# Designing a minibinder against aspartate 1-decarboxylase

An arginine near the target's C-terminal end stands out at this site, because both the first and fourth helices of the starting 73-residue binder reach it. The target is aspartate 1-decarboxylase, a bacterial enzyme that makes beta-alanine.

Target sequence: MLRTLLKAKLRGGRLTGTELHYEGSIAIDRRLMEAADILAGEQVHVLNLSNGSRLITYAIPAPAASGALALRGAAARLGQTGDEVILLTYAQVDDLEARSFRSRVVHLGKHNRLAGKTPKRKA

Starting binder: SDDEAFHEFMSKALDFESQEEILEVAKKKLSPKVFEMAKKFLEENPGLSLEELDKKFEEFRQKWLKNWLKENQ

Predicted structure:
């Protein structure tokens, strides 16, 4: 039996653009895709915290370190630049593996940069 | 690409102590072409604090991304 489990979550991101007149997708900075293990063409759910919508689309790689999170095509009607979003991917996982399967959560900081630094502390 | 290397390097600008350190590290770590890109950017934005420079870099990066999106369906 296969279970649909959360594979990856990108948190703290903001949309960088919308382009209505292109083929529908979400363009994602390639470094963010690598951090979240998201492949080109992979199904992505976009939760828009600013307007409450949820849409399903697919990932297109954008240039590395561009900070891109851009909705394209019809999906562009479901957001605007600056909206806070969460990106989710899911995996079909067999029962044997599912109990040890762990999702990957990637935190984005300012300007959609990877937020991986250690919290600041006094020496 | 050169643009990606430039963006990746400049995205860490707030980790440095000064614009002078940015140039020193850029010279050591980046290709000559990408180093000249970083040098030119700093020369066009003199006298800025690192926080101000980061904002200018993000404006530059956003303009570049908008053009890339138009060119790549």
């Amino acid at each position: 039996m296969l279970r649909t489990l959360l594979k990856a979550k990108l948190r703290g991101g903001r949309l960088t653009g919308t382009e209505l007149h292109y083929e529908g997708s979400i363009a994602i900075d390639r470094r963010l895709m690598e951090a979240a293990d998201i492949l080109a063409g992979e199904q992505v759910h976009v939760l828009n915290l600013s307007n409450g919508s949820r849409l399903i689309t697919y990932a297109i790689p954008a240039p590395a370190a561009s900070g891109a999170l851009a909705l394209r095509g019809a999906a562009a009607r479901l957001g605007q630049t600056g909206d806070e979003v969460i990106l989710l991917t899911y995996a079909q996982v067999d029962d044997l593996e599912a109990r040890s399967f762990r999702s990957r959560v990637v935190h984005l900081g300012k300007h959609n940069r990877l937020a991986g630094k250690t919290p600041k502390r006094k020496a | 690409s050169d643009d990606e290397a430039f963006h990746e390097f400049m995205s860490k600008a707030l980790d440095f102590e000064s614009q002078e350190e940015i140039l020193e590290v850029a010279k050591k770590k980046l290709s000559p072409k990408v180093f000249e890109m970083a040098k030119k950017f700093l020369e066009e934005n003199p006298g800025l604090s690192l926080e101000e420079l980061d904002k200018k870099f993000e404006e530059f990066r956003q303009k570049w991304l908008k053009n890339w999106l138009k060119e790549n369906q």

That arginine is the target's Arg113. Every structure and verdict here is a computed view of the interface, not something measured at the bench. Each candidate is made by editing the best binder so far, the incumbent, and is compared with it.

## Helix 1 and the polar contacts of helix 4

What follows from changing glutamate 4 to phenylalanine in helix 1 and glutamine 73 to arginine at the binder's tip? The pair is predicted to be very harmful. Binder Glu4 forms a salt bridge with target Arg30 and a hydrogen bond to the Ala64 backbone, neither of which a phenyl ring can supply, while Gln73 only grazes the target. The candidate has no reliable placement, so blame is hard to divide.

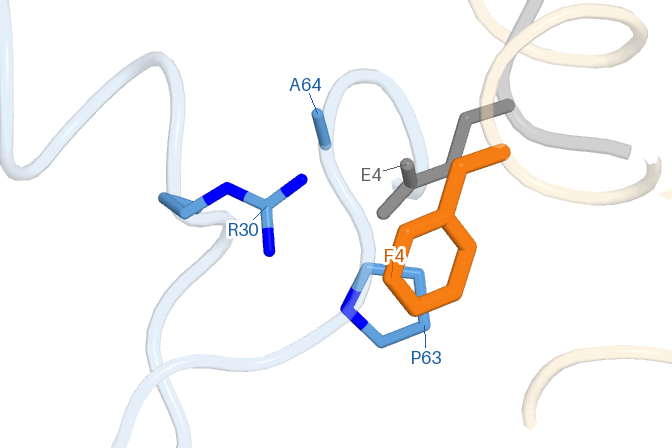
Glutamate 4 to phenylalanine near target Arg30, Pro63 and Ala64, with the old side chain gray, the new one orange and target residues blue. Throughout, dashed lines are the polar contacts of just the one model drawn; the text follows the consensus of the predictions, so the two can differ.

How does helix 4 take aspartate 54 to valine with asparagine 72 to phenylalanine? Binding is predicted to weaken greatly, and no trustworthy pose emerges. Valine cannot replace the salt bridge from binder Asp54 to target Arg113, a plausible cause. Binder Asn72 bonds to target Arg72 through backbone, so its role is less clear.

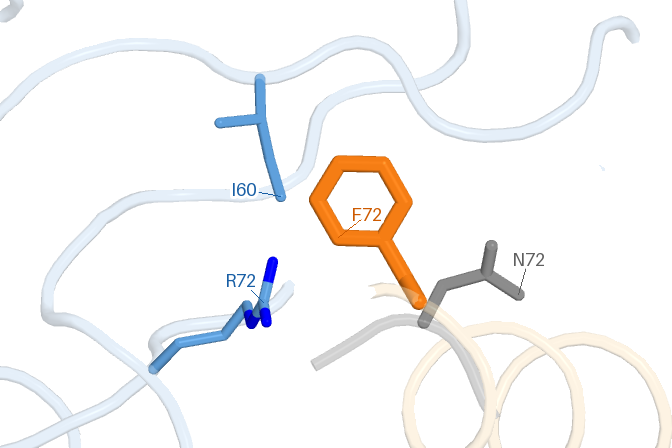
Asparagine 72 to phenylalanine, with target Ile60 and Arg72.

What about serine 11 to threonine in helix 1 and glutamate 51 to arginine in helix 4? These edits are predicted to be harmless but bring no gain, so the incumbent stays. Binder Thr11 still touches target Arg113, without the backbone hydrogen bond, and Arg51 gives up the salt bridge to target Lys110. Neither bond appears essential here.

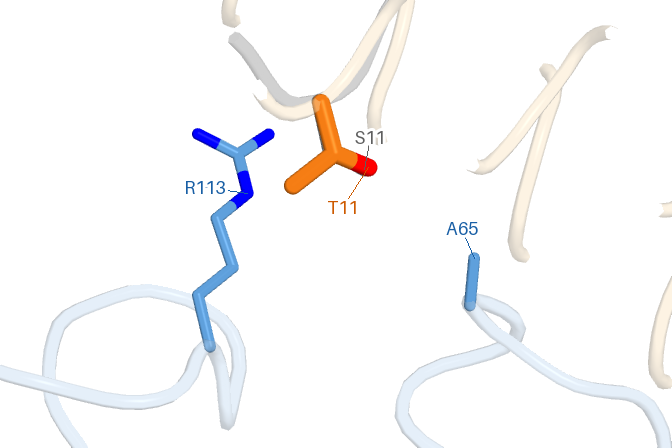
Serine 11 to threonine, with target Ala65 and Arg113.

Does helix 4 accept glutamate 58 to lysine with lysine 70 to leucine? The combination is predicted to be very harmful and yields no dependable pose. Binder Glu58 lies against target His111 and pairs with Arg113, so lysine probably turns attraction into repulsion. The other edit affects binder Lys70, which has a backbone hydrogen bond with target Tyr22.

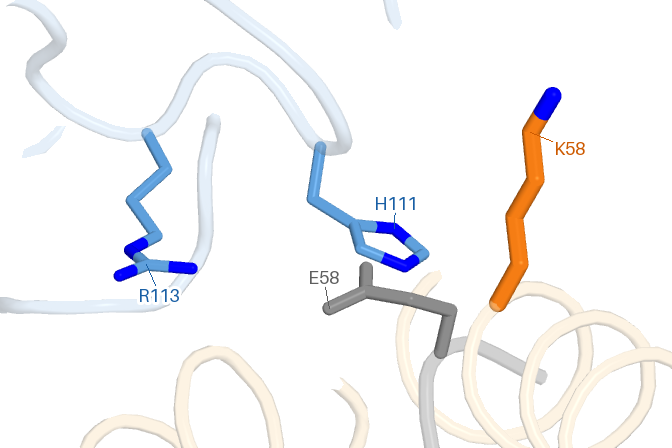
Glutamate 58 to lysine, with target His111 and Arg113.

And if arginine 61 to serine accompanies lysine 70 to leucine instead? This is predicted to weaken binding, though less severely, and the placement is again uncertain. Despite the like charge of nearby target Arg113, binder Arg61 hydrogen-bonds to the target backbone at Ala65, Ser66 and His111. Serine is probably too short for that, although the leucine may share responsibility.

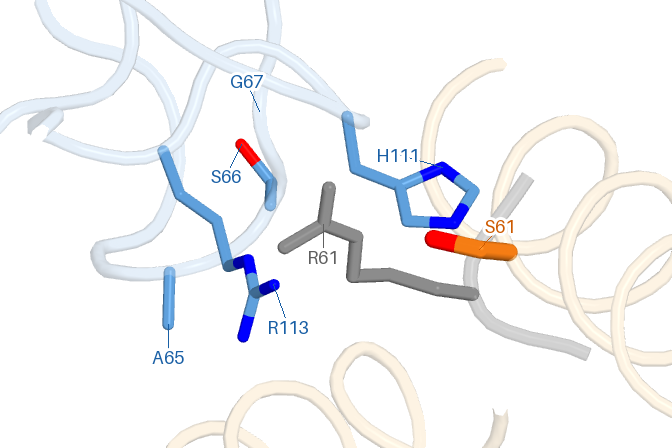
Arginine 61 to serine, with target Ala65, Ser66, Gly67, His111 and Arg113.

What comes of aspartate 54 to isoleucine, tryptophan 64 to methionine and lysine 70 to isoleucine, all in helix 4? The trio is predicted to be very harmful, with no convincing pose. The binder again loses the acid facing target Arg113, and also the broad ring resting on target Pro63. Either loss could matter.

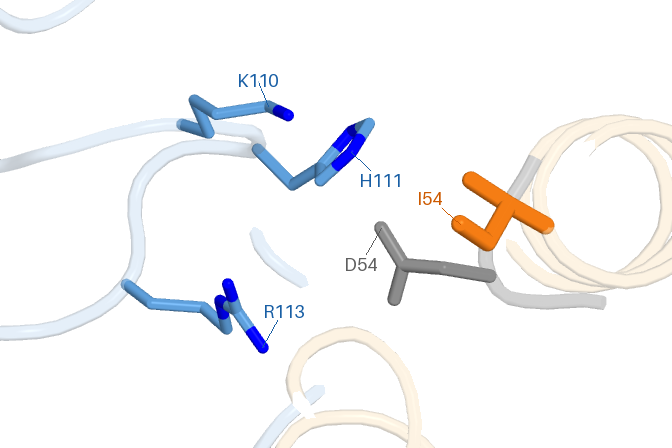
Aspartate 54 to isoleucine, with target Lys110, His111 and Arg113.

## Helix 4 and the target's alanines

How does the binder respond to lysine 28 to glutamate in helix 2 and leucine 69 to phenylalanine in helix 4? The pair is predicted to be helpful and becomes the incumbent. Binder Leu69 touches target Ala70, whereas Phe69 also reaches Ala27. Small alanines leave room for a ring, which may explain the gain. Binder residue 28 has no lasting contact before or after, though its charge could contribute.

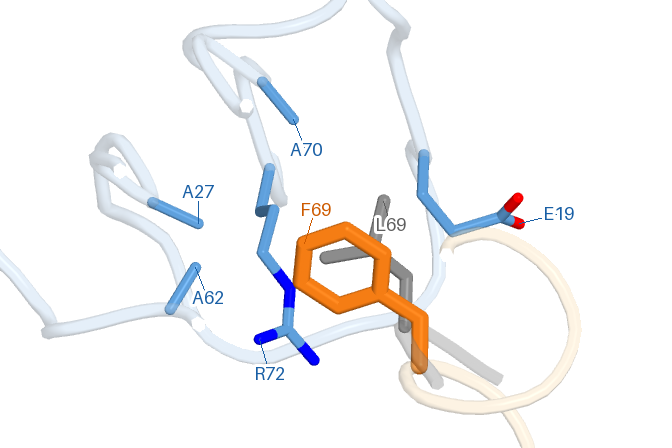
Leucine 69 to phenylalanine, with target Glu19, Ala27, Ala62, Ala70 and Arg72.

What of glutamate 8 to tyrosine in helix 1 with leucine 65 to phenylalanine in helix 4? Binding is predicted to weaken sharply. Binder Tyr8 touches target Arg31 but loses the salt bridge that glutamate makes. Binder Phe65 extends from target Ala68 to Ala70, while Phe69 loses target Ala27, perhaps because the rings compete for space.

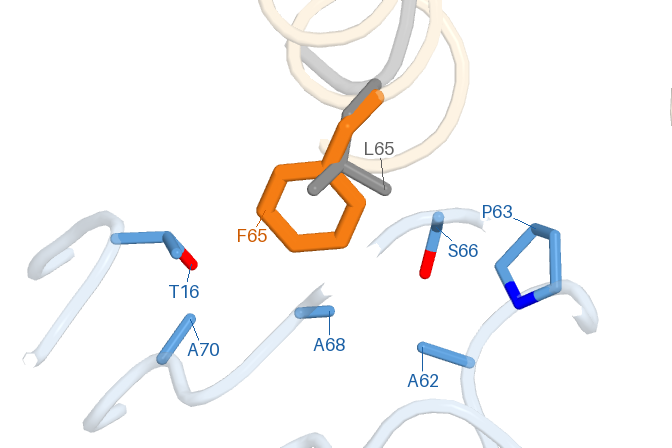
Leucine 65 to phenylalanine, with target Thr16, Ala62, Pro63, Ser66, Ala68 and Ala70.

## The middle of helix 4

What happens with phenylalanine 57 to tyrosine and glutamine 62 to asparagine? Together they are predicted to strengthen binding, and both carry forward. The old side chains hardly engage the target, but binder Tyr57 rests against target His111 and Asn62 against Thr16. Helix 1 trades some contacts at target Pro63 and Ala65 for new ones at Lys110, His111 and Arg113, suggesting that the binder seats a little differently.

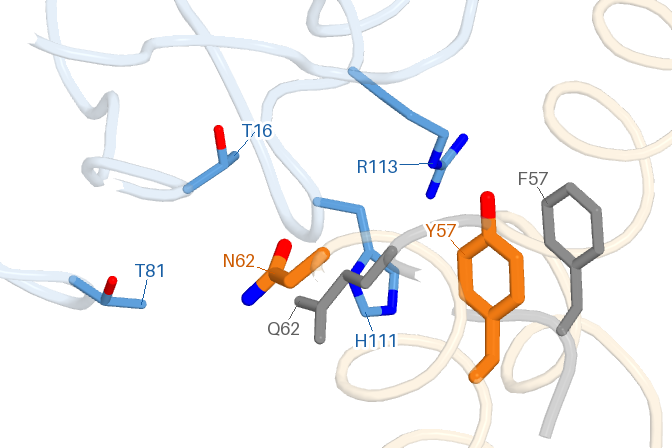
Glutamine 62 to asparagine and phenylalanine 57 to tyrosine, with target Thr16, Thr81, His111 and Arg113.

Can the incumbent take aspartate 54 to histidine with tryptophan 64 to leucine? The result is predicted to be very harmful, and the pose is unresolved. Binder Asp54 now pairs with target Lys110 and hydrogen-bonds to His111. Histidine lacks its negative charge, and leucine offers target Pro63 less surface than tryptophan does.

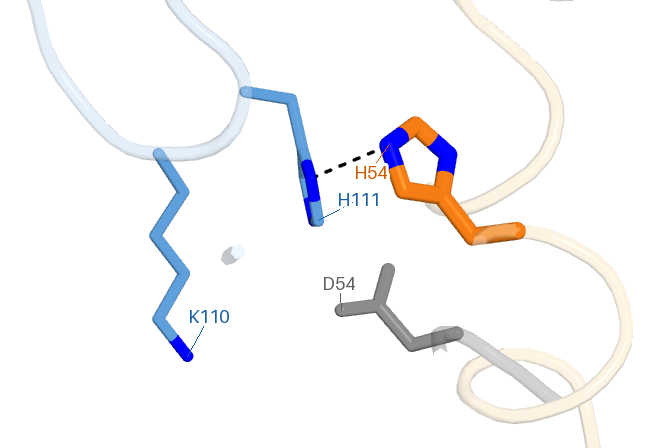
Aspartate 54 to histidine, with target Lys110 and His111.

How do aspartate 54 to glutamate, asparagine 62 to glutamine and lysine 66 to glutamate fare? They are predicted to weaken binding greatly. Binder Glu54 bridges target Lys110 and Arg113 but loses His111, Gln62 bonds to the backbone of target Thr16, and Glu66 leaves target Glu19, as like charges might. Helix 1 also sheds its recent contacts, so new polar bonds may not make up for a poorer overall fit.

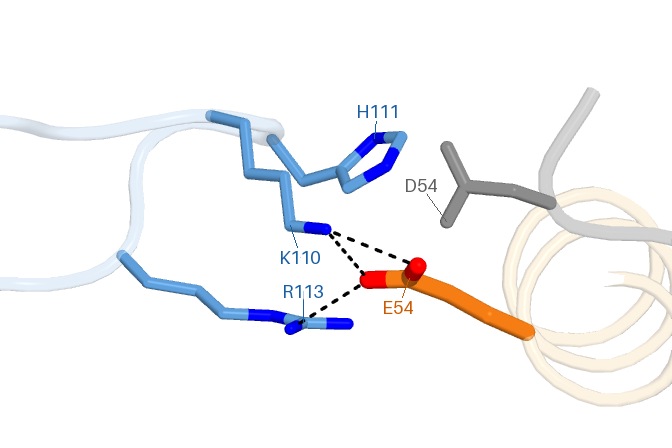
Aspartate 54 to glutamate, with target Lys110, His111 and Arg113.

## Helix 1 and the rest of the binding face

What do histidine 7 to phenylalanine, lysine 12 to tyrosine and leucine 14 to glutamate do in helix 1? The set is predicted to be helpful and gives a new incumbent. Binder Phe7 adds target Ala65 to its contact with Ser66. Where Lys12 meets only target Arg113, Tyr12 also lies along the target's tail from Gly116 to Pro119. Binder Glu14 turns a simple contact with target Lys110 into a salt bridge, and the unedited Asp15 gains target Arg113 and Thr118. Any of the edits could contribute.

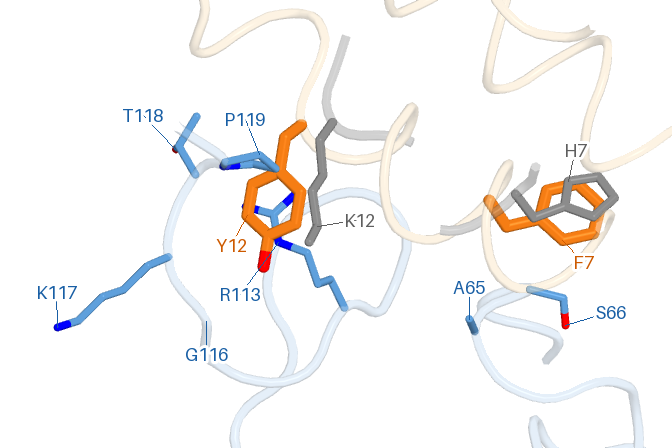
Lysine 12 to tyrosine and histidine 7 to phenylalanine, with target Ala65, Ser66, Arg113 and Gly116 through Pro119.

What follows tyrosine 57 to phenylalanine with asparagine 62 to methionine in helix 4? A large weakening of binding is predicted. Binder Met62 still touches target Thr16, but Phe57 loses His111, hinting that the hydroxyl helps. Farther away, binder Glu24 and Val25 lose contacts with the target's tail.

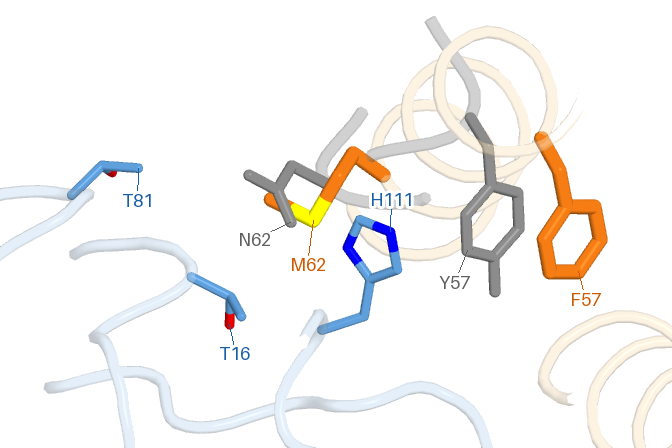
Asparagine 62 to methionine and tyrosine 57 to phenylalanine, with target Thr16, Thr81 and His111.

How about phenylalanine 16 to glutamine in the loop after helix 1, glutamate 28 to tyrosine and phenylalanine 69 to histidine? This candidate is predicted to be very harmful and cannot be placed reliably. In the incumbent, Phe16 covers target Thr118 and Pro119, Glu28 now meets target Arg121 and the Lys122 backbone, and Phe69 covers target Ala27, Ala62 and Ala70. Polar replacements probably suit the two nonpolar contacts poorly.

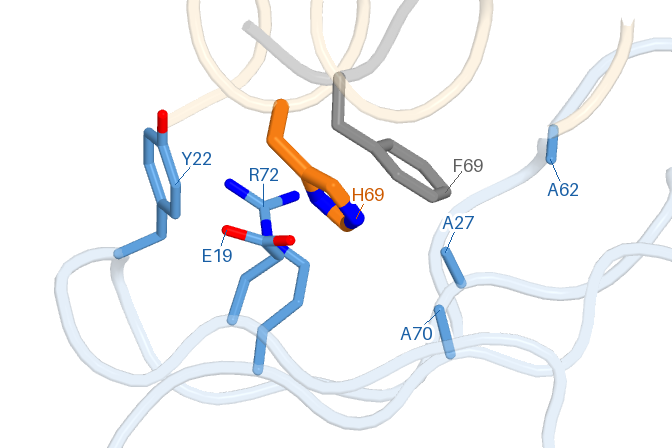
Phenylalanine 69 to histidine, with target Glu19, Tyr22, Ala27, Ala62, Ala70 and Arg72.

What is the effect of serine 11 to glutamate with tyrosine 12 to tryptophan? Binding is predicted to weaken markedly, and the pose shifts. Binder Glu11 leaves target His111 and pairs with Arg31, which binder Glu8 loses. Binder Trp12 meets target Lys120 and Arg121 instead of the tyrosine's stretch, and Asp15 loses its bridge to target Arg113. The new contacts seem to displace better ones.

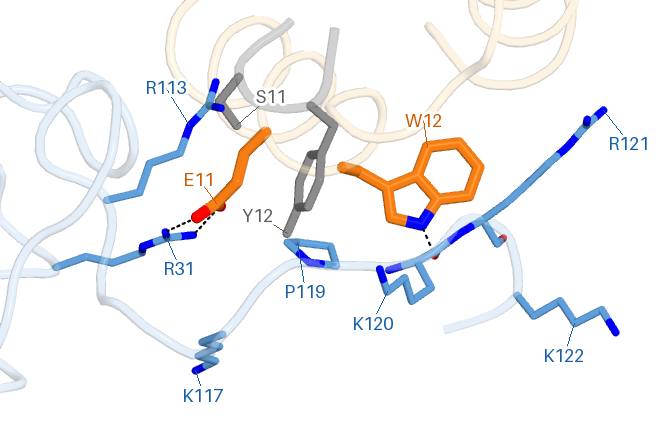
Tyrosine 12 to tryptophan and serine 11 to glutamate, with the old binder laid onto the new pose beside target Arg31, Arg113, Lys117 and Pro119 through Lys122.

Where do glutamate 4 to lysine, glutamate 58 to tyrosine and leucine 65 to isoleucine lead? They are predicted to be very harmful. Binder Lys4 puts a positive charge beside target Arg30, and Tyr58 touches target His111 without the glutamate's hydrogen bond. Binder Ile65 keeps target Thr16, Ser66 and Ala68, so the lost acids are the likelier causes.

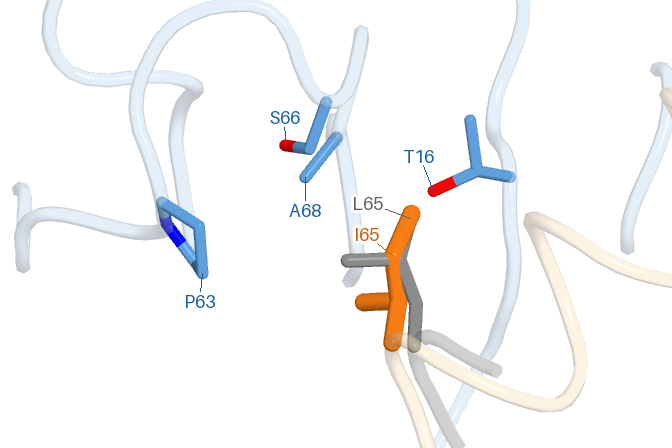
Leucine 65 to isoleucine, with target Thr16, Pro63, Ser66 and Ala68.

Does helix 4 tolerate asparagine 62 to glutamine with lysine 70 to glutamine? The pair is predicted to weaken binding greatly. Binder Gln62 only brushes target Thr16 and Thr81, and position 70 remains marginal at target Tyr22. Elsewhere, binder Arg61 loses its bond to target His111, and Lys66 its bridge to Glu19. The local changes alone hardly explain so large a drop.

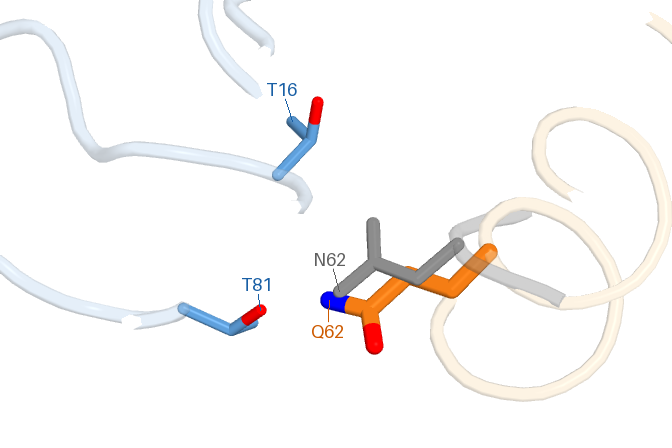
Asparagine 62 to glutamine, with target Thr16 and Thr81.

What results from phenylalanine 7 to tyrosine, glutamate 24 to aspartate in helix 2 and asparagine 62 to aspartate? These edits are predicted to be very harmful. Binder Tyr7 loses target Ala65 and Ser66, Asp24 seems too short to keep the salt bridge to target Arg121, and Asp62 scarcely reaches target Thr16. Binder Arg61 also loses its bonds to the target backbone.

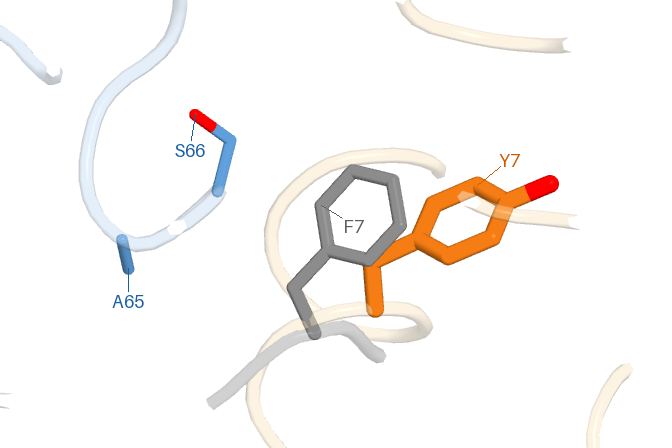
Phenylalanine 7 to tyrosine, with target Ala65 and Ser66.

## The whole interface

The best design carries Phe7, Tyr12, Glu14, Glu28, Tyr57, Asn62 and Phe69. It is predicted to bind far better than the start, with a confidently modelled interface.

Final binder: SDDEAFFEFMSYAEDFESQEEILEVAKEKLSPKVFEMAKKFLEENPGLSLEELDKKYEEFRNKWLKNWFKENQ

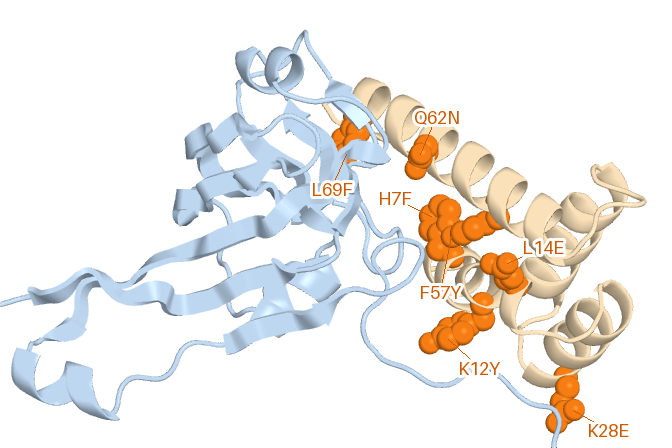
The final complex, with the target pale blue, the binder pale orange and side chains that differ from the start as orange spheres.

Because the edits come in groups, each preference is an inference. The predictions favor acids facing the target's positive charges: binder Glu4 at Arg30, Glu8 at Arg31, Glu14 and Asp54 at Lys110, Asp15 at Arg113 and Glu24 at Arg121. Binder Lys66 supplies the opposite pairing at target Glu19. Around target His111 they favor binder Tyr57, Glu58, a small residue at 11, and Arg61, long enough to reach the target backbone.

They also favor aromatic rings over the target's small residues and prolines: binder Phe7 at Ala65 and Ser66, Tyr12 and Phe16 along the tail at Pro119, Trp64 and Trp68 at Pro63, and Phe69 across Ala27, Ala62 and Ala70. Near target Thr16, binder Asn62 and Leu65 fare best among the residues tried.

The predictions argue against removing or reversing the binder's acids at 4, 8, 54 and 58, shrinking Arg61 or Trp64, and enlarging Tyr12 or Leu65. Even conservative swaps at 7, 24, 54, 57 and 62 appear in much poorer candidates, so length and shape seem to matter alongside charge.